# Fitting a minibinder to a Thioclava globin

The target, a globin domain-containing protein from Thioclava: MLDKGLTALIRDSYAKALLRRPCLLQDFYLYLLTRHPEMEPLFPRSIARQADKFAGALQLLLSYENAPEDLSRALRQLGRDHRGHGVRAEHYPAVIEALVATLAIQLGRDWTEAYETAWRRFLEFVSREMLAGASDEAA

The starting binder, 69 residues long: MKEVIRAIFERYERGEIDAVRVVRLIQKAAAEVYPPEMSRELLAPLLFRFLSGGEDEALEAYDEWERRQ

A model of the two together, with the target as the first chain:
Amino acid sequence: MLDKGLTALIRDSYAKALLRRPCLLQDFYLYLLTRHPEMEPLFPRSIARQADKFAGALQLLLSYENAPEDLSRALRQLGRDHRGHGVRAEHYPAVIEALVATLAIQLGRDWTEAYETAWRRFLEFVSREMLAGASDEAA
Amino acid sequence: MKEVIRAIFERYERGEIDAVRVVRLIQKAAAEVYPPEMSRELLAPLLFRFLSGGEDEALEAYDEWERRQ
Repeated sequence: MLDKGLTALIRDSYAKALLRRPCLLQDFYLYLLTRHPEMEPLFPRSIARQADKFAGALQLLLSYENAPEDLSRALRQLGRDHRGHGVRAEHYPAVIEALVATLAIQLGRDWTEAYETAWRRFLEFVSREMLAGASDEAA
Repeated sequence: MKEVIRAIFERYERGEIDAVRVVRLIQKAAAEVYPPEMSRELLAPLLFRFLSGGEDEALEAYDEWERRQ
């Protein structure tokens, strides 16, 4: 579940990583597609455009920290939309690992267990809600 | 409100603003017109469709929401 302590750690680590590497999210997509080239058809836009929209998505997700029921509803719809574009359950852990790894690489010695725990909890919550939504559409 | 959203999307397509700015501008515009609960109900499906798909899908989400009001 999202709470202010968890989102504060996410905002802090993300801001630090972006300050050091403004193209952080392009690095994330390159990392992801290097390890999972079979996912490339899921991202038909350029890496820069995909990273730009992913940054918007993170901003939007974090803006719902005080409205968890609205966030869950939105994530379930997003999961339904992604299922329609061919996203499958195994793709979510790959995204989580790539993003966490990219942040850890960028922060180096400043990457903490608290940051990693916060990001994993956040992304796993997002993944669970999106998968729940994808299952609802199938029903 | 729909025309405000369309104008913001046009700025995005012209390369004048990035997606984070689109999200912020649309959230701000909605907060000036709607109560917070209505804003959140509208903006999540609208903005996620913009971010995962495109502007047409986002504007379709607006029309769907408006019909339910």

The site is mostly helical. The target's G56, A57, L60, L61, A74 and L78 offer a nonpolar surface, bordered by R49, D52 and K53, by S63, Y64 and D70, and by D81, H82 and H85. The binder faces it mainly with its second and third helices.

All structures and binding effects here come from computation, not from measurement. Each mutant is compared with the parent sequence, meaning the best design up to that point.

## Along the binder's third helix

Q: What does V20->N/L43->Y/L47->Y/F50->P do to the starting binder?

A: It is predicted to destabilize the complex severely, and no reliable bound arrangement emerges. In the parent sequence, V20 rests against the target's A55 and Q59, L47 against L60 and F50 against K53, while L43 just grazes Y64. Proline may disturb the helix, but no single substitution can be blamed.

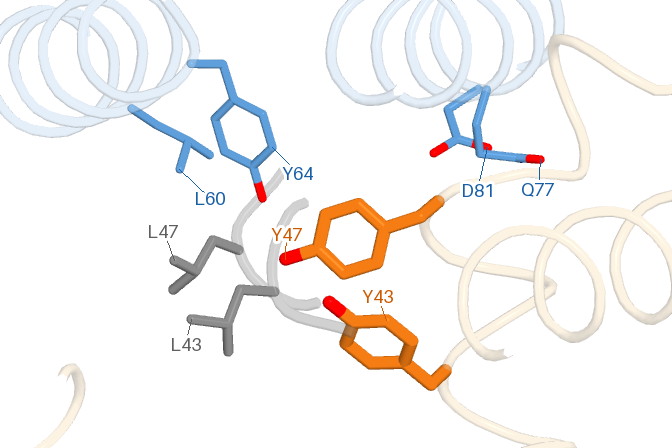
L43->Y and L47->Y overlaid on the parent pose near the target's L60, Y64, Q77 and D81, with old side chains gray, new ones orange and target residues blue. Dashes in these pictures mark polar contacts in a single prediction; the discussion ignores those that don't recur across predictions.

Q: How does L47->M fare?

A: This mutant is predicted to bind more weakly. Methionine still meets the target's L60, but the binder's A44, L51 and G53 lose contacts with the target's Y64, G56 and K53, respectively. The more flexible side chain may seat the helix less well.

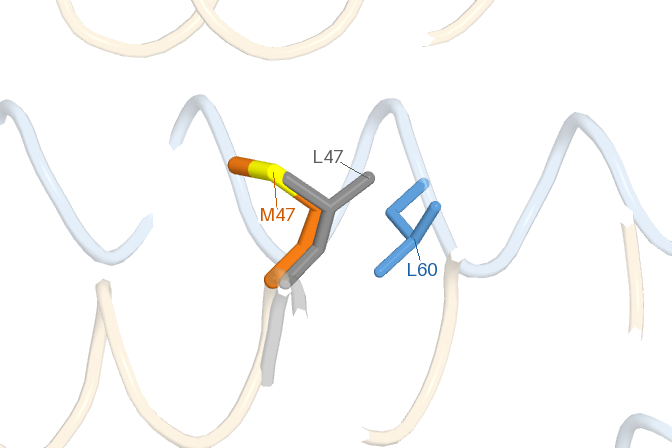
L47->M beside the target's L60.

Q: What happens with G53->Y?

A: The substitution is predicted to stabilize the complex and joins the parent sequence. Glycine offered only backbone hydrogen bonds, to the target's R45 and K53. Tyrosine keeps the R45 bond, lies against D81, H82 and H85, and hydrogen bonds to both the side chain and backbone of H82. A ring with a polar tip seems well suited to this histidine-rich patch.

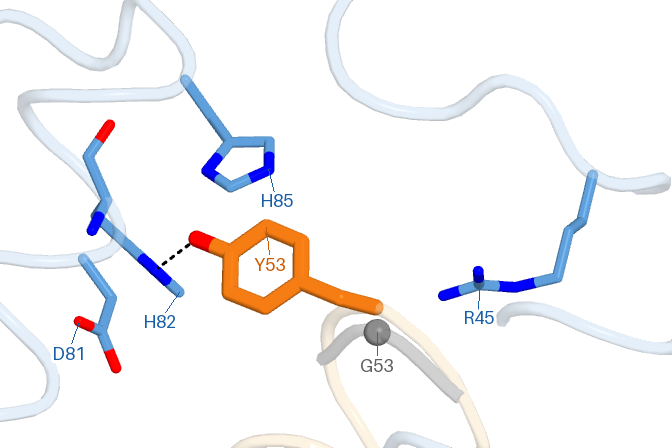
G53->Y with the target's R45, D81, H82 and H85.

Q: And L51->Q?

A: Much weaker binding is predicted. Leucine covers the target's K53, G56, A57 and L60, and glutamine reaches all but L60. The likely cost is placing a polar amide on a surface that offers it little hydrogen bonding.

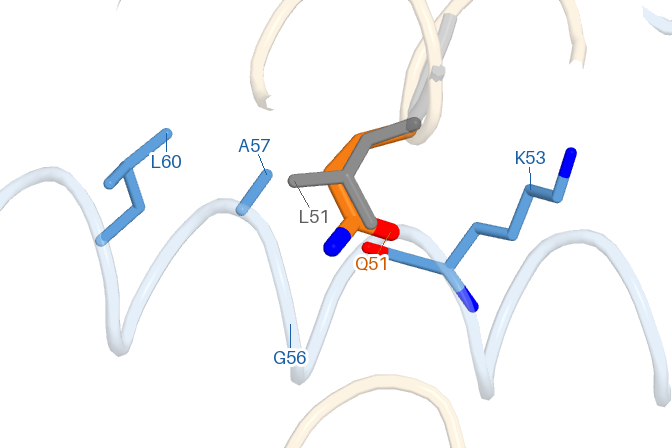
L51->Q with the target's K53, G56, A57 and L60.

Q: What is the effect of R40->N?

A: Predicted binding is essentially unchanged, and R40 stays. Asparagine remains against the target's Y64 and D70, replacing the salt bridge to D70 with a hydrogen bond. A neutral polar partner appears to serve about as well here.

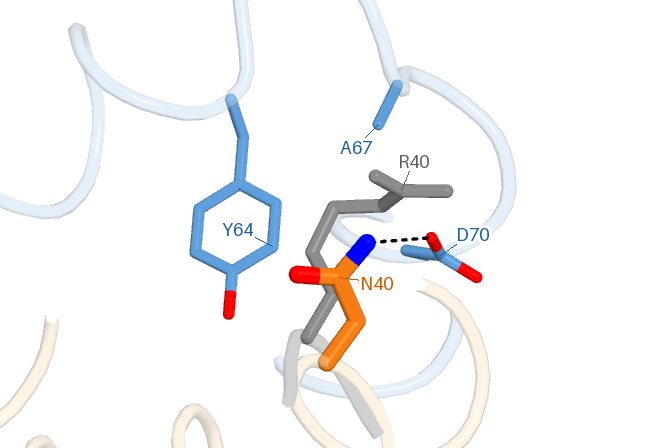
R40->N near the target's Y64, A67 and D70.

Q: How about L51->I?

A: It is predicted to destabilize the complex. Isoleucine touches the same target residues as leucine, and the binder's Y53 even gains a hydrogen bond to the backbone of the target's D81. The contacts don't explain the loss, though branching closer to the backbone may give a poorer fit.

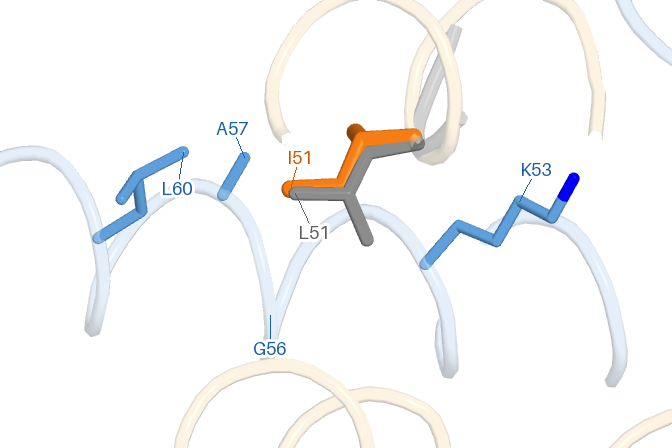
L51->I with the target's K53, G56, A57 and L60.

## The nonpolar surface and its borders

Q: What comes of Y12->F/Q27->R/F48->M/L51->K?

A: The mutant is predicted to bind far more weakly, with no dependable docking geometry. It removes the hydroxyl of Y12, a hydrogen-bond partner of the target's D52, and the amide of Q27, which bonds to S63. It also replaces the F48 ring that lies against the target's L60, L61, A74 and L78, and puts a charge at position 51. Any of these could contribute.

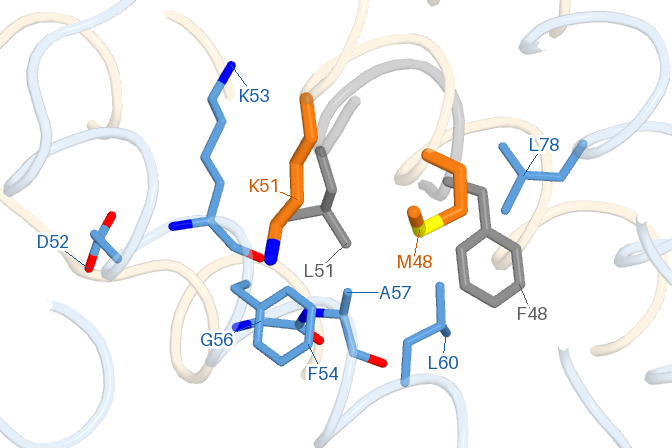
F48->M and L51->K overlaid on the parent pose, with target residues including K53, A57, L60 and L78.

Q: What does L43->Y do alone?

A: Tighter binding is predicted, and Y43 is carried forward. Leucine had no lasting contact with the target, whereas tyrosine reaches L60 and Y64, probably extending the buried surface. That seems to outweigh a new approach of the binder's E37 to the target's like-charged D70. This substitution was also in the first mutant, so a group's outcome says little about each member.

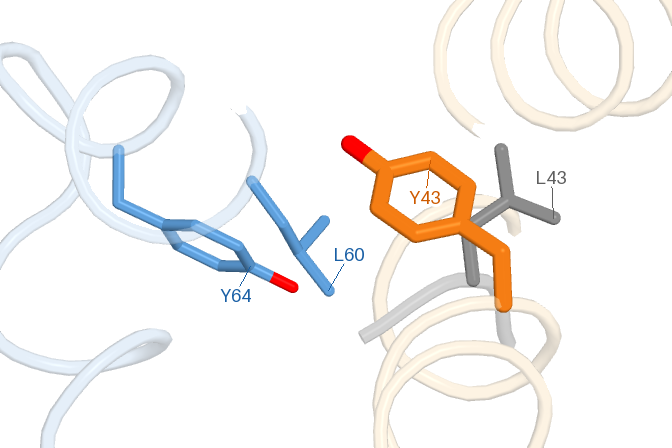
L43->Y beside the target's L60 and Y64.

## Around the target's R45, R49, D52 and K53

Q: How does the complex respond to D18->H?

A: The substitution is predicted to destabilize it. The loop aspartate sat near the target's D52, negative beside negative, while histidine touches D52 and hydrogen bonds to it. The binder's V20 and R24 also gain contacts with the target's Q59. These changes look favorable and leave the result unexplained.

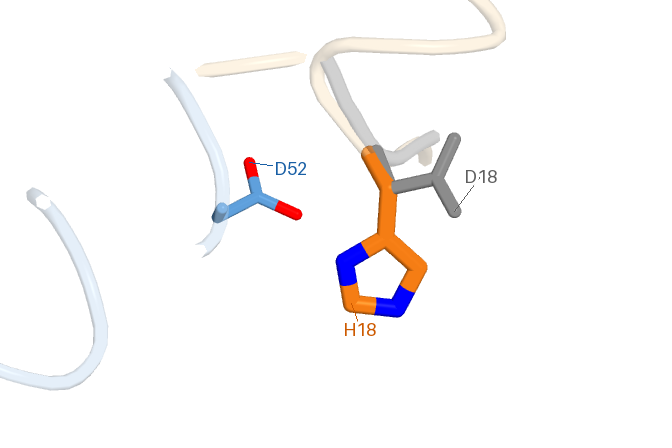
D18->H next to the target's D52.

Q: What about Y12->N/E13->D/D18->T/A44->G?

A: Together they are predicted to stabilize the complex, and all four enter the parent sequence. N12 gives up tyrosine's packing against the target's R49 and K53, but keeps hydrogen bonds to R49 and D52 and adds a backbone bond to R49. D13 forms a salt bridge with R49, which glutamate only brushed. T18 removes the negative charge near D52, and position 44 remains a marginal contact.

Elsewhere, the binder's E57 gains a hydrogen bond to the target's H85, and Y53 loses its backbone bond to R45. Better charge matching is a plausible reason for the gain, but the credit belongs to the set.

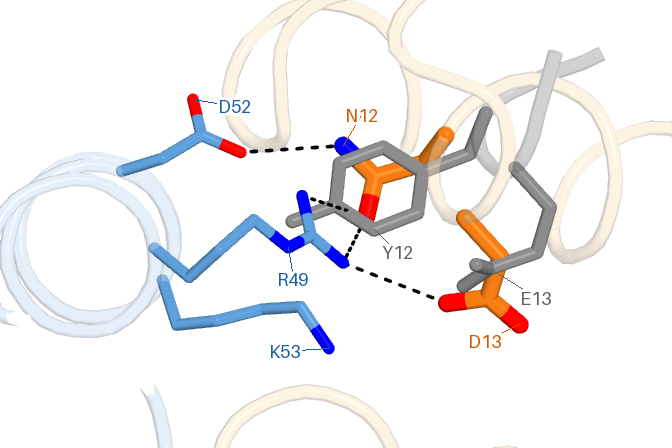
Y12->N and E13->D with the target's R49, D52 and K53.

Q: What follows from G54->Y?

A: Binding is predicted to be much weaker, and the binder's placement becomes uncertain. G54 sits in the loop just after Y53 and only skims the target's R45. The loop may need glycine's backbone freedom, or there may be no room for a ring.

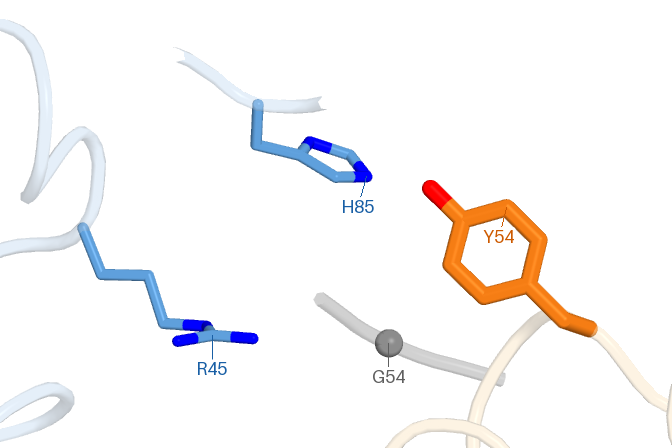
G54->Y overlaid on the parent pose near the target's R45 and H85.

Q: Where does F50->M leave the binder?

A: It is predicted to bind more weakly. Phenylalanine lies against the target's K53, while methionine makes only glancing contact with K53 and R45. The binder's N12 and D13 pick up polar contacts with K53, but Y53 loses its bond to the target's H82 backbone. A flat ring probably supports the long lysine side chain better.

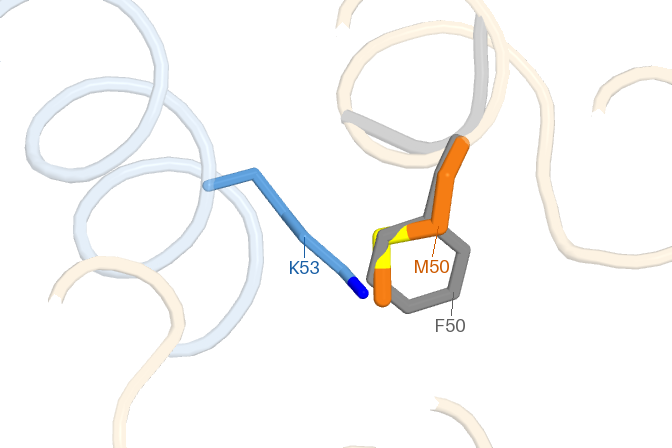
F50->M beside the target's K53.

## Across the target's G56, L60 and S63

Q: What is the result of L51->D?

A: A large destabilization of the complex is predicted, with no credible bound structure. Leucine's contacts with the target's K53, G56 and A57 are apparently nonpolar, so the lysine's charge is little help. Burying a carboxylate here is probably costly, in line with the glutamine mutant.

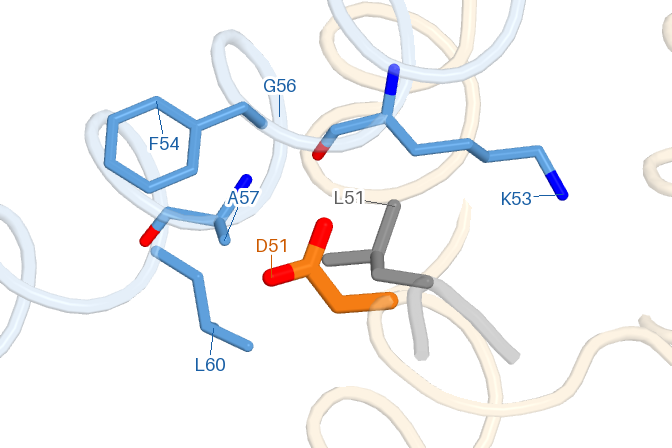
L51->D overlaid on the parent pose with the target's K53, F54, G56, A57 and L60.

Q: And Q27->K?

A: This mutant is predicted to bind far more weakly, and its position on the target is unresolved. Glutamine hydrogen bonds to the target's S63. Lysine is longer, charged and unable to accept a hydrogen bond, any of which could spoil the fit.

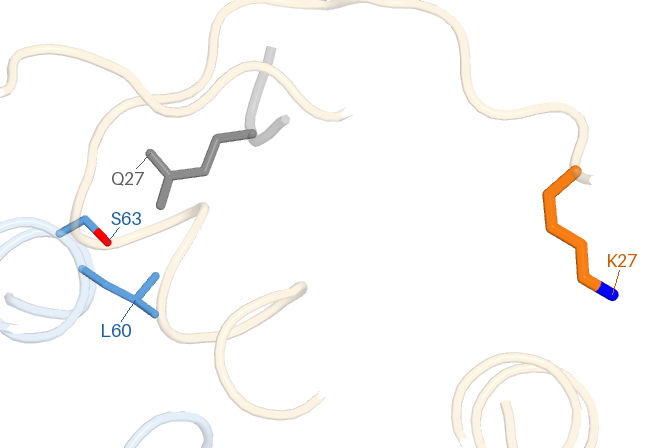
Q27->K overlaid on the parent pose near the target's L60 and S63.

Q: What does V23->S change?

A: It is predicted to destabilize the complex. Valine covers the target's G56 and L60, and serine trades that for a hydrogen bond to Q59. The binder's N12 and D13 gain polar contacts with the target's K53, while A19 loses contact with K53 and Y53 loses its bond to the H82 backbone. The new bonds seem a poor replacement for nonpolar packing.

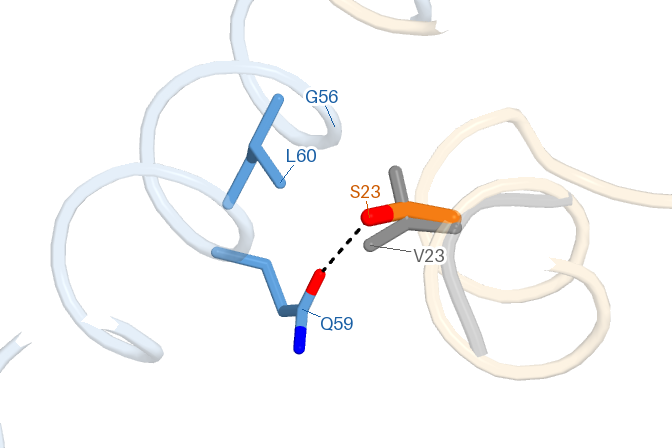
V23->S with the target's G56, Q59 and L60.

Q: How does R24->L/F48->I/L51->I/Y53->H fare?

A: The prediction is much weaker binding. L24 makes fuller contact with the target's Q59, but I48 loses L61 while picking up Q77, and I51 shifts from K53 and G56 toward L60. H53 no longer bonds to the target's H82 and only brushes its surroundings. The binder's S52 gains a bond to the target's D81, while E57 loses its bond to H85. L51->I was unfavorable alone, but its share here is unknown.

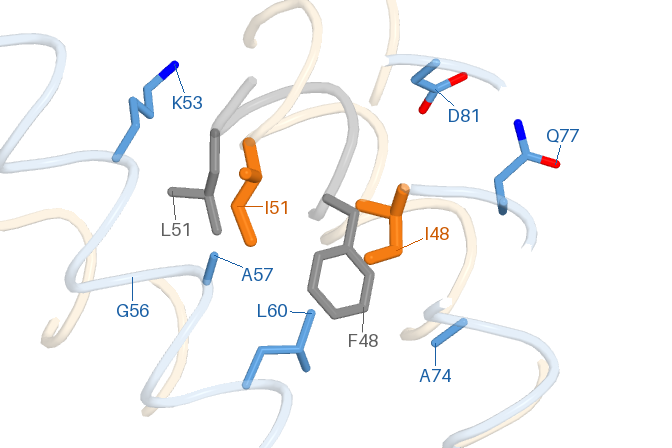
F48->I and L51->I with target residues including K53, A57, L60, A74 and Q77.

## Near the target's H85, D70 and R73

Q: What happens with E57->Q?

A: Predicted stability stays about level, and E57 is retained. This glutamate on the binder's fourth helix hydrogen bonds to the target's H85, whereas glutamine holds no persistent contact. The bond evidently adds little.

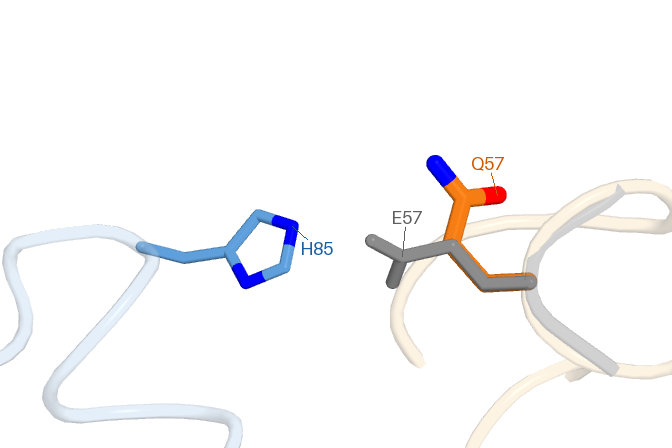
E57->Q near the target's H85.

Q: What does R24->K/E37->F/F48->P/L51->M do?

A: It is predicted to destabilize the complex greatly, leaving no trustworthy binding mode. R24 only grazed the target's Q59 and E37 sat near D70, but F48 and L51 covered much of the nonpolar surface. A mid-helix proline in place of the F48 ring is a natural suspect, though it is not tested alone.

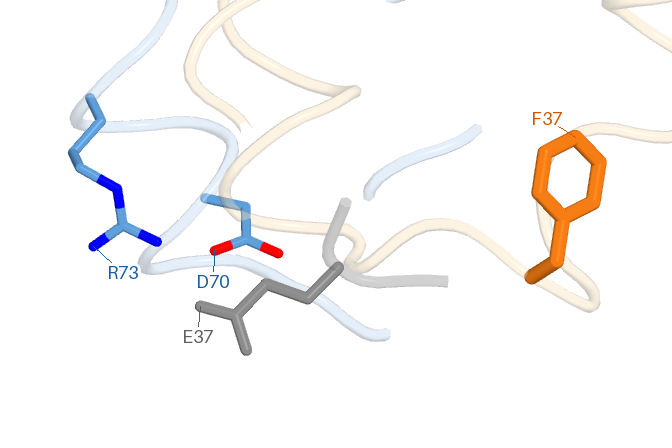
E37->F overlaid on the parent pose near the target's D70 and R73.

Q: And E37->R?

A: No real change in binding is predicted, so E37 stays. Arginine turns the repulsion with the target's D70 into a salt bridge, but comes close to the positive R73. The two effects may cancel.

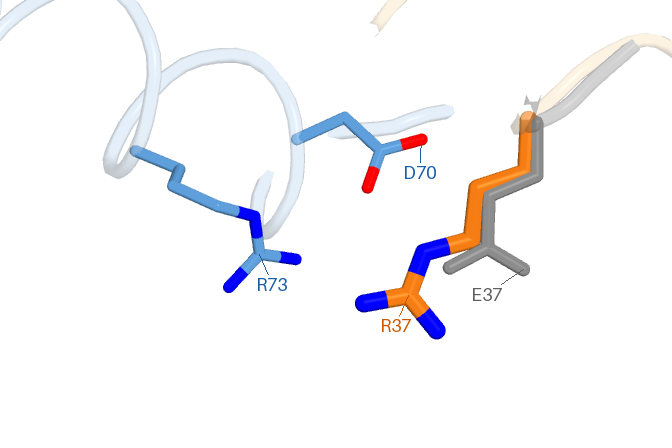
E37->R with the target's D70 and R73.

## What this target wants

The best design carries Y12->N/E13->D/D18->T/L43->Y/A44->G/G53->Y. It is predicted to bind far more tightly than the starting binder, with a confidently modelled interface.

Its sequence: MKEVIRAIFERNDRGEITAVRVVRLIQKAAAEVYPPEMSRELYGPLLFRFLSYGEDEALEAYDEWERRQ

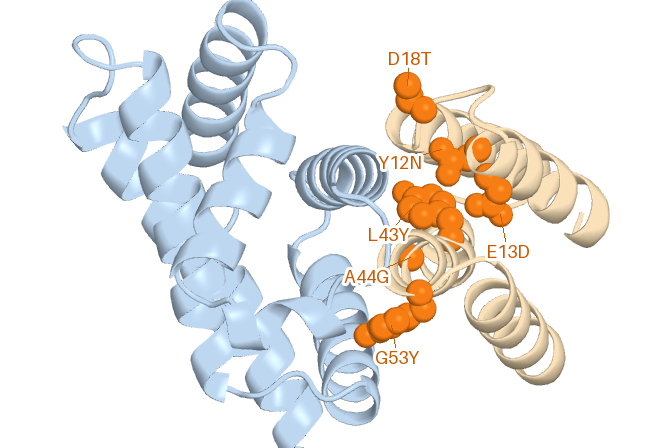
The whole final complex, with the target pale blue, the binder pale orange and side chains that differ from the start as orange spheres.

The predictions favor a closely fitted nonpolar center, with the binder's V23, L47, F48 and L51 covering the target's surface around G56, A57 and L60. Leucine is preferred to methionine at 47 and to isoleucine at 51. F48 reaches the target's L61, A74 and L78, although it is only ever changed in groups.

Around that center they favor aromatic rings: Y43 against the target's L60 and Y64, F50 against K53, and Y53 against D81, H82 and H85. They also favor Q27 opposite the target's S63 and, as a set with T18 and G44, the short polar N12 and D13 by the target's R49 and D52. Binder positions 37, 40 and 57 tolerate the charge changes tried, with no predicted gain.

The predictions argue against polar or charged side chains at binder position 51, serine at 23, lysine at 27, histidine at 18 and a bulky ring in place of G54. Both mutants with a proline in the third helix also fare poorly, though each carries other substitutions. On this target, added hydrogen bonds do not appear to make up for a looser nonpolar fit.